# Mutational analysis of an antibody Fv designed against the LSM12 Sm domain

The target was the Sm domain of protein LSM12 from Saccharomyces cerevisiae.

Target sequence: MSVSLEQTLGFRIKVTNVLDVVTEGRLYSFNSSNNTLTIQTTKKNQSPQNFKVIKCTFIKHLEVIGDK

Starting Fv, numbered sequentially along each chain: VH: EVQLLESGGGLVQPGGSLRLSCAASGFTFSDHDMSWVRQAPGKGLEWVSSIRKDGSRTYYADSVKGRFTISRDNSKNTLYLQMNSLRAEDTAVYYCARLPSPNTIFSDAPPVWGQGTTVTVSS VL: QAVLTQPASLSASPGASASLTCTLRSGNIGDLINVYWYQQKPGSPPQYLLRYFSDAFKQQGSGVPSRFSGSKDASANAGILLISGLQSEDEADYYCMINHNNRNVFGGGTKLTVL

Here is the predicted structure of the unmutated complex.
Amino acid sequence: MSVSLEQTLGFRIKVTNVLDVVTEGRLYSFNSSNNTLTIQTTKKNQSPQNFKVIKCTFIKHLEVIGDK
Amino acid sequence: EVQLLESGGGLVQPGGSLRLSCAASGFTFSDHDMSWVRQAPGKGLEWVSSIRKDGSRTYYADSVKGRFTISRDNSKNTLYLQMNSLRAEDTAVYYCARLPSPNTIFSDAPPVWGQGTTVTVSS
Amino acid sequence: QAVLTQPASLSASPGASASLTCTLRSGNIGDLINVYWYQQKPGSPPQYLLRYFSDAFKQQGSGVPSRFSGSKDASANAGILLISGLQSEDEADYYCMINHNNRNVFGGGTKLTVL
Repeated sequence: MSVSLEQTLGFRIKVTNVLDVVTEGRLYSFNSSNNTLTIQTTKKNQSPQNFKVIKCTFIKHLEVIGDK
Repeated sequence: EVQLLESGGGLVQPGGSLRLSCAASGFTFSDHDMSWVRQAPGKGLEWVSSIRKDGSRTYYADSVKGRFTISRDNSKNTLYLQMNSLRAEDTAVYYCARLPSPNTIFSDAPPVWGQGTTVTVSS
Repeated sequence: QAVLTQPASLSASPGASASLTCTLRSGNIGDLINVYWYQQKPGSPPQYLLRYFSDAFKQQGSGVPSRFSGSKDASANAGILLISGLQSEDEADYYCMINHNNRNVFGGGTKLTVL
């Protein structure tokens, strides 16, 4: 299991992909088998919940923008 | 290609002021966070300050807080460092650098260093 | 005291390998930490070599030979720069850098001698 990215779980992050598309949300999970990030784009008490999956190889920029 | 060129260094007495400039070329300056890093004679690298690409946030080392001010003019592709209340321990080569801001986990933009400008604070 | 610790000097023979350590004194090297590595020769500015966050997020600097590589050693709480096939031009000072607690932090540097 990859430890570094999973240790950021729950932080608010901003991901910019190689096409300059921005995704903001909480880091929900990292899948080390296929190198994907899953980002919760809705508030945790919102219904329905929305998630976005991004392949790590397409990430241009990744930064922390808030606490868990 | 990608270039950073510092200027404004010189000899100044303690308590004096200097303003350093860094001219950037070969990349879209307004897309990148920028930093100043210094190196005292015979010593290692010491981070001084960073500024976000849009100027919205600045960061300072404790040793320079309240005395130094980082700024940028994206229309001129120029980074600045205003240095006030200079002390002998501020004597160093000052490098302009394209470095990720402290809150960046990952960026595909490689760091870039300028050639440096020398600041000497001496009576 | 210092957030990053590097040994002050290291010597190795041409053709051998050098393993340069960058130890994080507090916190966890496996957290949100990219380890950046720079080479500096006398009279010159630093030059970017590479950075390592994880196997999924790493980058080799432009023109930097593949014999330079980065890793992390979780048991030592350290970033590692490995230089294999040492050549005389690898003799230089090597600095690590991380982002930590809203600061860019440099290690003290390691002087590598190739003899």

All structures and effects described here were computed, and none was confirmed by experiment.

## 1. Heavy-chain R52S

In the starting design, the initial reference, heavy-chain Arg52 of CDR-H2 formed a salt bridge with target Glu63. R52S was predicted to be neutral and was not kept. Serine made no stable target contact, but the Fv shifted, adding hydrogen bonds from heavy-chain Arg57 to the target Ile65 backbone and from light-chain Asp31 to target Gln7. These may have offset the lost charge pair.

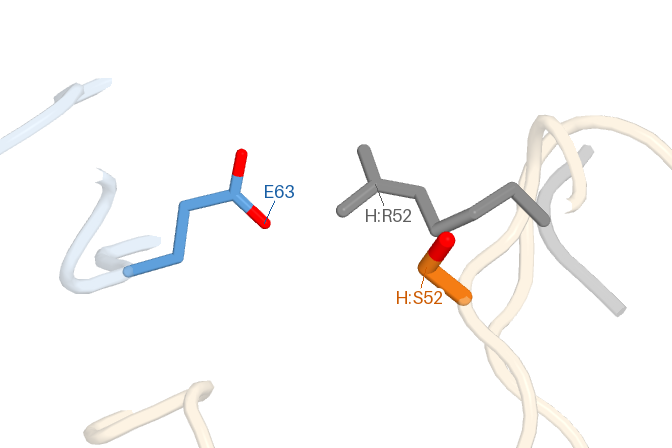
Heavy-chain R52S, with the old side chain in gray, the new one in orange and target Glu63 in blue. Each close-up shows one of several predicted models, with close polar atoms joined by dashes; a bond that most other predictions lack is treated as absent in the text.

## 2. Heavy-chain D108Y

Heavy-chain Asp108 of CDR-H3 lay against target Lys60, and their backbones were hydrogen-bonded. D108Y left the modelled interface about as favorable as before, and the reference stood. Tyrosine preserved both interactions despite a shift in pose, suggesting that backbone pairing mattered more than a negative charge beside the lysine.

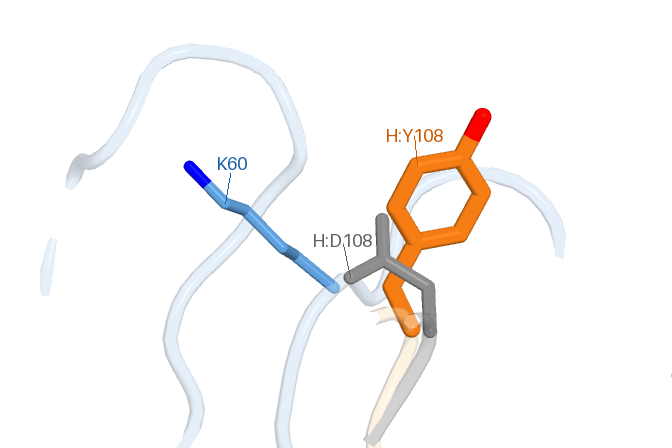
Heavy-chain D108Y beside target Lys60.

## 3. Heavy-chain F106H

Heavy-chain Phe106 of CDR-H3 rested on target Ile59 and Lys60 and paired its backbone with that of target Leu62. F106H was predicted to be tolerated, though it was not adopted. Histidine kept the pairing, still touched target Ile59 and hydrogen-bonded to its backbone. Elsewhere, the salt bridge to target Glu63 disappeared while hydrogen bonds formed to target His61 and Ser4, so gains and losses may have balanced.

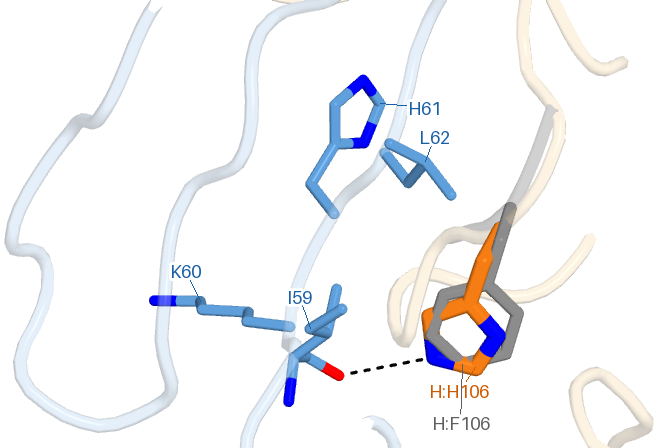
Heavy-chain F106H with target Ile59, Lys60, His61 and Leu62.

## 4. Heavy-chain T104K and F106H

This variant combined F106H, at the contact with target Ile59 and Lys60, with T104K, where the CDR-H3 threonine leaned on target His61. The modelled interface deteriorated severely, and the pair was discarded. The Fv could not be placed reliably. Because F106H alone had been tolerated, the long, charged lysine was the likely cause, by itself or together with the histidine.

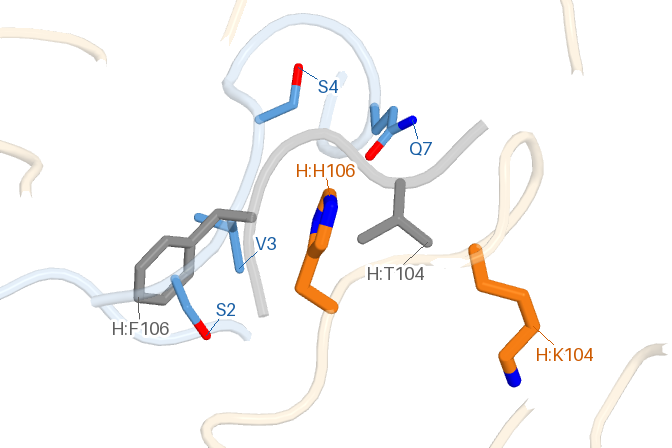
Heavy-chain T104K and F106H with target Ser2, Val3, Ser4 and Gln7, the old binder superimposed on the new pose.

## 5. Heavy-chain F106L and light-chain F53Q

Heavy-chain F106L removed the ring lying on target Ile59 and Lys60, and light-chain F53Q replaced a CDR-L2 residue without a lasting target contact. The combination was predicted to be deleterious and was dropped. In a shifted pose, leucine kept the backbone pairing and touched target Ile59 and Leu62 but not Lys60, while glutamine hydrogen-bonded to target Asn35. The new contacts may not have made up for the loss of either aromatic ring.

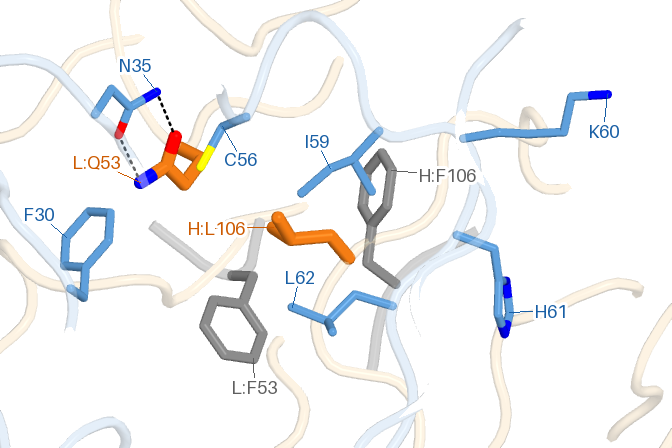
Heavy-chain F106L and light-chain F53Q with target Phe30, Asn35, Cys56 and Ile59 to Leu62.

## 6. Light-chain L32E

Light-chain Leu32 of CDR-L1 sat against target Thr8 and Phe11. L32E was predicted to be highly damaging, and leucine was retained. No dependable pose emerged. A carboxylate is costly to remove from water and probably suited this largely nonpolar patch poorly.

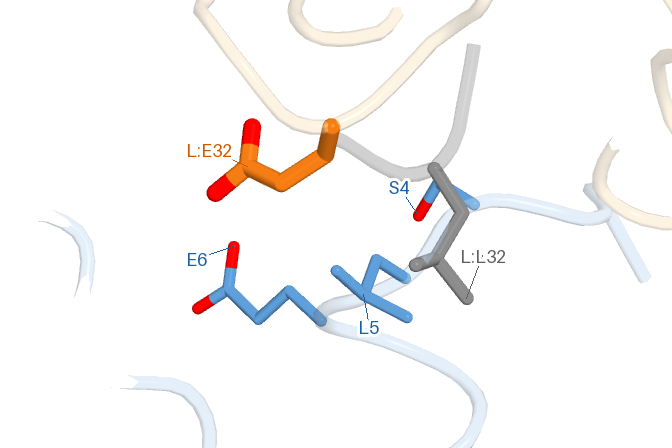
Light-chain L32E with target Ser4, Leu5 and Glu6, the old binder superimposed on the new pose.

## 7. Heavy-chain S107L and light-chain G30L

Leucine replaced both heavy-chain Ser107 of CDR-H3, which grazed target Lys60 and His61, and light-chain Gly30 of CDR-L1, which brushed target Val3, Ser4 and Gln7. A large deterioration of the modelled interface followed, and neither mutation was kept. The arrangement of the complex became uncertain. Added bulk at either site, or the loss of glycine's flexibility, may have disturbed the loops.

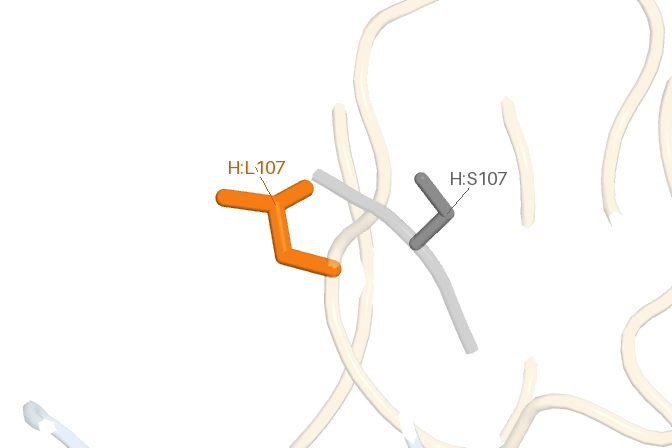
Heavy-chain S107L, the old binder superimposed on the new pose, with no target residue near enough to draw.

## 8. Heavy-chain D108L

D108L made the heavy-chain residue beside target Lys60 aliphatic. The mutation was predicted to be neutral, leaving the reference unchanged. Leucine maintained the packing and the backbone hydrogen bond, and heavy-chain Thr104 gained a hydrogen bond to target His61. Aspartate, tyrosine and leucine thus behaved alike, as expected of a position acting mainly through its backbone.

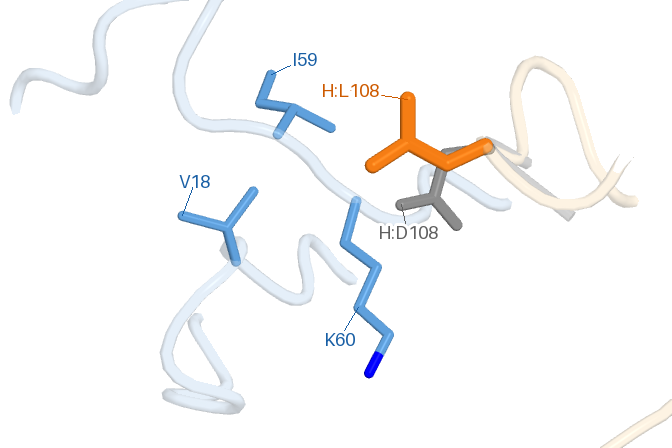
Heavy-chain D108L with target Val18, Ile59 and Lys60.

## 9. Heavy-chain T104V and F106Y

T104V exchanged a hydroxyl for a methyl group at the contact with target His61, and F106Y added a hydroxyl to the ring on target Ile59 and Lys60. The modelled interface improved, and this variant became the reference. Although the pose moved, both residues kept their partners, so the contacts did not explain the gain. Valine's preference for extended backbones may have helped, as may tyrosine's polar tip, but neither was isolated.

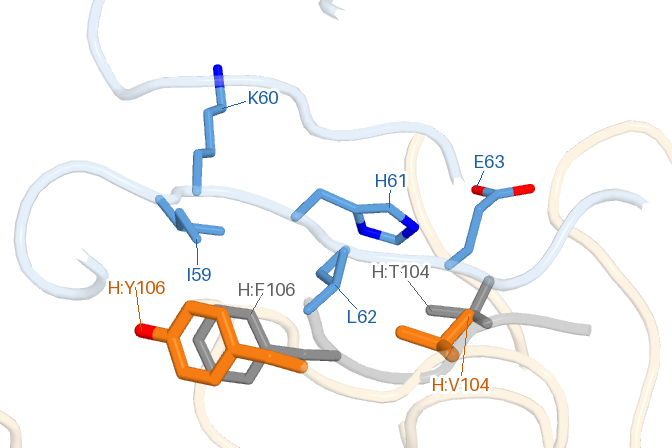
Heavy-chain T104V and F106Y along target Ile59 to Glu63.

## 10. Light-chain S54Q

In the new reference, light-chain Ser54 of CDR-L2 hydrogen-bonded to target Asn35. S54Q was predicted to be tolerated without benefit and was not carried forward. The Fv shifted, and glutamine lay against target Phe30 instead, apparently trading one contact for another of similar value.

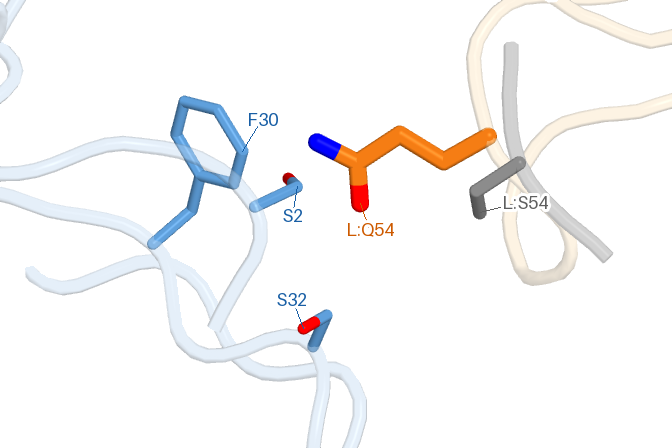
Light-chain S54Q with target Ser2, Phe30 and Ser32, the old binder superimposed on the new pose.

## 11. Light-chain L32I

Light-chain Leu32 by now contacted target Leu5, Phe30 and Leu37. L32I was predicted to be slightly advantageous and entered the reference. Isoleucine had no persistent target contact, but in the altered pose light-chain Phe53 and Phe57 both reached target Leu5. Heavy-chain Asn103 also settled against target Val64, while heavy-chain Arg52 lost its salt bridge. The small benefit was probably indirect, arising from a differently branched but still nonpolar side chain.

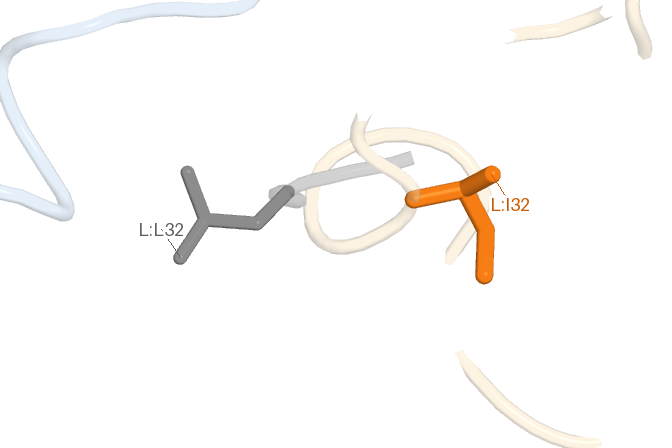
Light-chain L32I, the old binder superimposed on the new pose, with no target residue near enough to draw.

## 12. Heavy-chain S107H and light-chain F57V

Heavy-chain S107H enlarged the serine skirting target Lys60 and His61. Light-chain F57V shortened a CDR-L2 residue nestled among target Leu5, Cys56, Ile59 and Leu62. Together they were predicted to be strongly deleterious and were rejected. No trustworthy pose was obtained. Crowding beside CDR-H3 and loss of the ring covering a hydrophobic patch were both plausible causes.

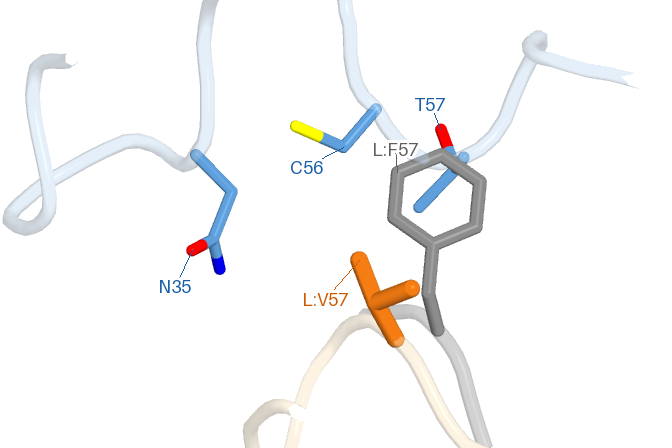
Light-chain F57V with target Asn35, Cys56 and Thr57, the old binder superimposed on the new pose.

## 13. Heavy-chain D108Y and light-chain S54F

Heavy-chain D108Y, at the contact with target Lys60, was paired with light-chain S54F, where serine now only brushed target Val3. The modelled interface deteriorated, so the reference was retained. Tyrosine kept the existing interactions, and phenylalanine met target Met1, Phe30, Asn35 and Cys56. However, the pose moved, separating light-chain Phe53 from target Leu5 and light-chain Ala56 from target Phe30. The new phenylalanine may have displaced its neighbors, since D108Y alone had been neutral, albeit in an earlier background.

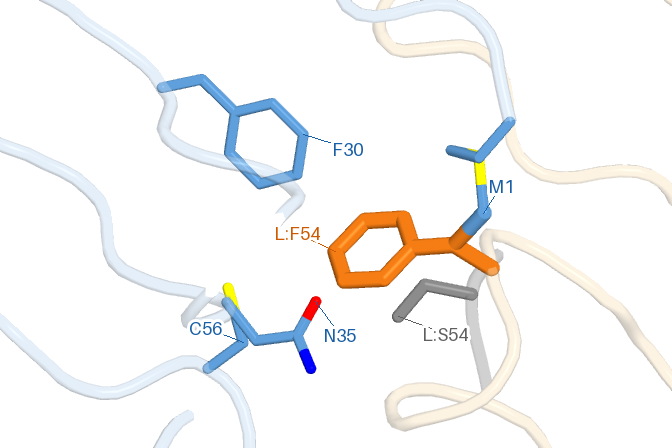
Light-chain S54F with target Met1, Phe30, Asn35 and Cys56, the old binder superimposed on the new pose.

## 14. Heavy-chain N103M and light-chain F53Y

Heavy-chain N103M replaced a CDR-H3 asparagine that touched target Val64 and hydrogen-bonded to its backbone through both main chain and side chain. Light-chain F53Y modified the ring on target Leu5. The pair was predicted to be damaging and was set aside. Both residues stayed with their partners in a shifted pose, but methionine lacked the side-chain hydrogen bond, and light-chain Phe57 lost target Leu62. The missing amide was a possible cause, though tyrosine could have contributed.

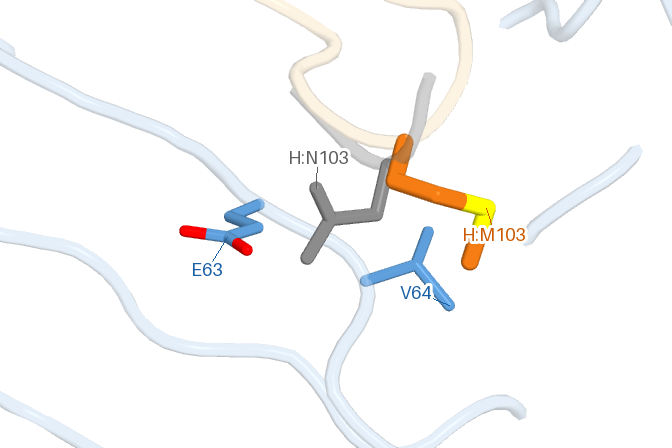
Heavy-chain N103M with target Glu63 and Val64.

## 15. Heavy-chain V104L and S107H

V104L enlarged the heavy-chain valine resting on target His61, and S107H the serine at the edge of target Lys60 and His61. The modelled interface deteriorated sharply, and the variant was discarded. Both new residues contacted target His61, but heavy-chain Asn103 lost its side-chain hydrogen bond to target Val64, and heavy-chain Asp108 no longer lay against target Lys60. Extra bulk may have strained the loop. Every variant enlarging heavy-chain Ser107 had fared very poorly, though always with a second mutation.

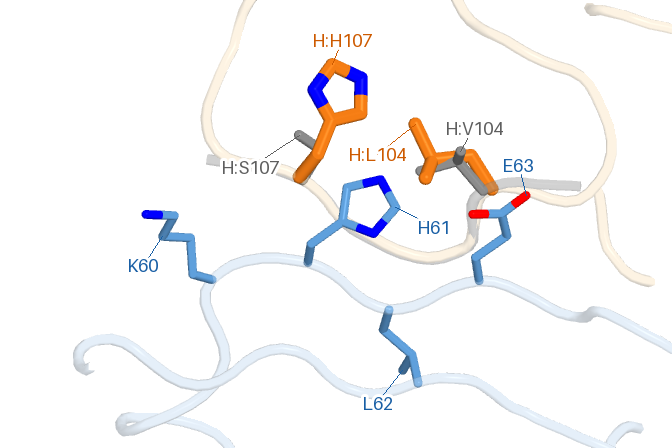
Heavy-chain V104L and S107H along target Lys60 to Glu63.

## 16. Heavy-chain L99F and A109D

L99F and A109D altered CDR-H3 residues that had no consistent contact with the target. They were predicted to be slightly beneficial, and both joined the reference. Neither new side chain engaged the target, and heavy-chain Asn103 lost its packing against target Val64 while keeping its hydrogen bonds. The contacts did not account for the gain, which may have involved the shape of the loop.

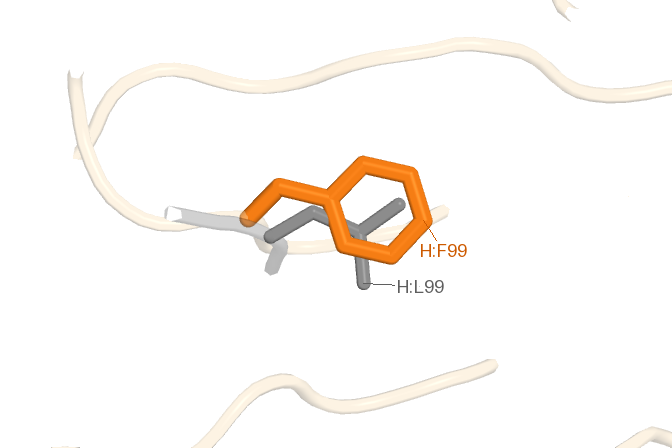
Heavy-chain L99F, with no target residue near enough to draw.

## 17. Heavy-chain N103M and light-chain F53Y

Heavy-chain N103M and light-chain F53Y were applied to the updated reference. Here the asparagine hydrogen-bonded to target Glu63 as well as Val64, and the phenylalanine still touched target Leu5. The predicted effect was again deleterious, and neither was adopted. Methionine lay against target Val64 and kept only the main-chain hydrogen bond. Tyrosine gained a hydrogen bond to the backbone of target Leu5, from which light-chain Phe57 withdrew. Loss of the amide's bonds fitted both results, but the mutations were never separated.

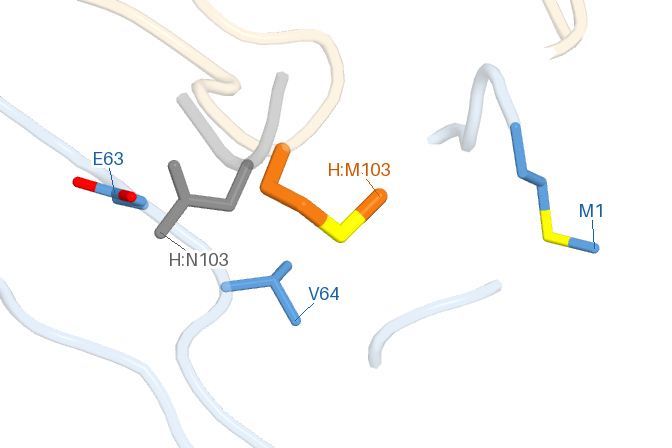
Heavy-chain N103M with target Met1, Glu63 and Val64.

## 18. Heavy-chain V104T and light-chain D55S

Heavy-chain V104T restored threonine at the contact with target His61, and light-chain D55S removed a CDR-L2 charge that lay marginally against target Ser2. The modelled interface was essentially unchanged, and the reference stood. Threonine only skimmed target His61 to Glu63, serine remained peripheral, and light-chain Phe53 gained contacts with target Ser4. This hinted that heavy-chain F106Y had mattered more than T104V in variant 9, although D55S and the changed background left room for doubt.

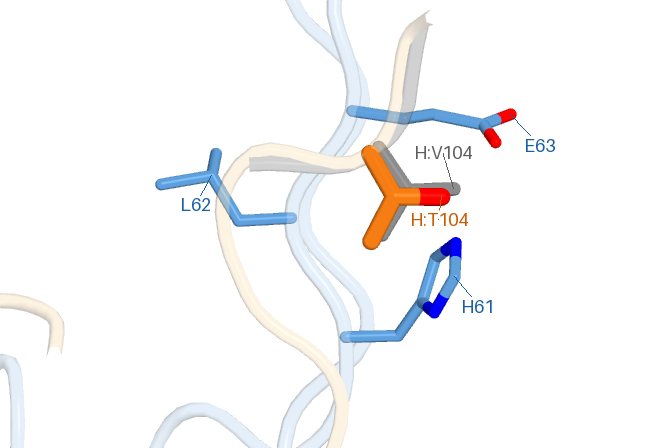
Heavy-chain V104T with target His61, Leu62 and Glu63.

## Final design and predicted preferences of the target

The best design was variant 16, carrying heavy-chain L99F, T104V, F106Y and A109D and light-chain L32I. Its interface was confidently modelled and greatly improved over that of the starting design.

Final Fv: VH: EVQLLESGGGLVQPGGSLRLSCAASGFTFSDHDMSWVRQAPGKGLEWVSSIRKDGSRTYYADSVKGRFTISRDNSKNTLYLQMNSLRAEDTAVYYCARFPSPNVIYSDDPPVWGQGTTVTVSS VL: QAVLTQPASLSASPGASASLTCTLRSGNIGDIINVYWYQQKPGSPPQYLLRYFSDAFKQQGSGVPSRFSGSKDASANAGILLISGLQSEDEADYYCMINHNNRNVFGGGTKLTVL

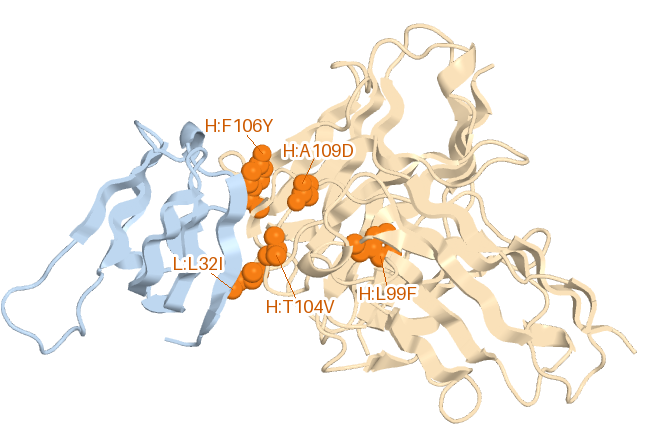
The final complex, with the target in pale blue, the binder in pale orange and side chains that differ from the start as orange spheres.

The predictions favored a CDR-H3 running along the target strand from Lys60 to Val64, with the backbones of heavy-chain Asn103, Ile105, Tyr106 and Asp108 hydrogen-bonded to it. Along this heavy-chain loop, the favored designs had a hydrogen-bonding amide at 103, a compact branched residue at 104, isoleucine at 105 against target Leu62 and Val64, an aromatic ring at 106 and a small serine at 107. Heavy-chain position 108 accepted varied side chains, and the salt bridge from heavy-chain Arg52 appeared dispensable.

In the light chain, the predictions favored nonpolar cover. Light-chain Phe57 lay over target Leu5, Cys56, Ile59 and Leu62, while light-chain Phe53, Ala56 and Ile32 met target Leu5, Phe30 and Thr8, respectively.

The predictions argued most directly against glutamate at light-chain 32 and, with less certainty, lysine at heavy-chain 104. On the evidence of paired mutations only, they also disfavored added bulk at heavy-chain 104 and 107 or light-chain 30, a large ring at light-chain 54, loss of the heavy-chain Asn103 amide, and removal of the aromatic rings at the interface.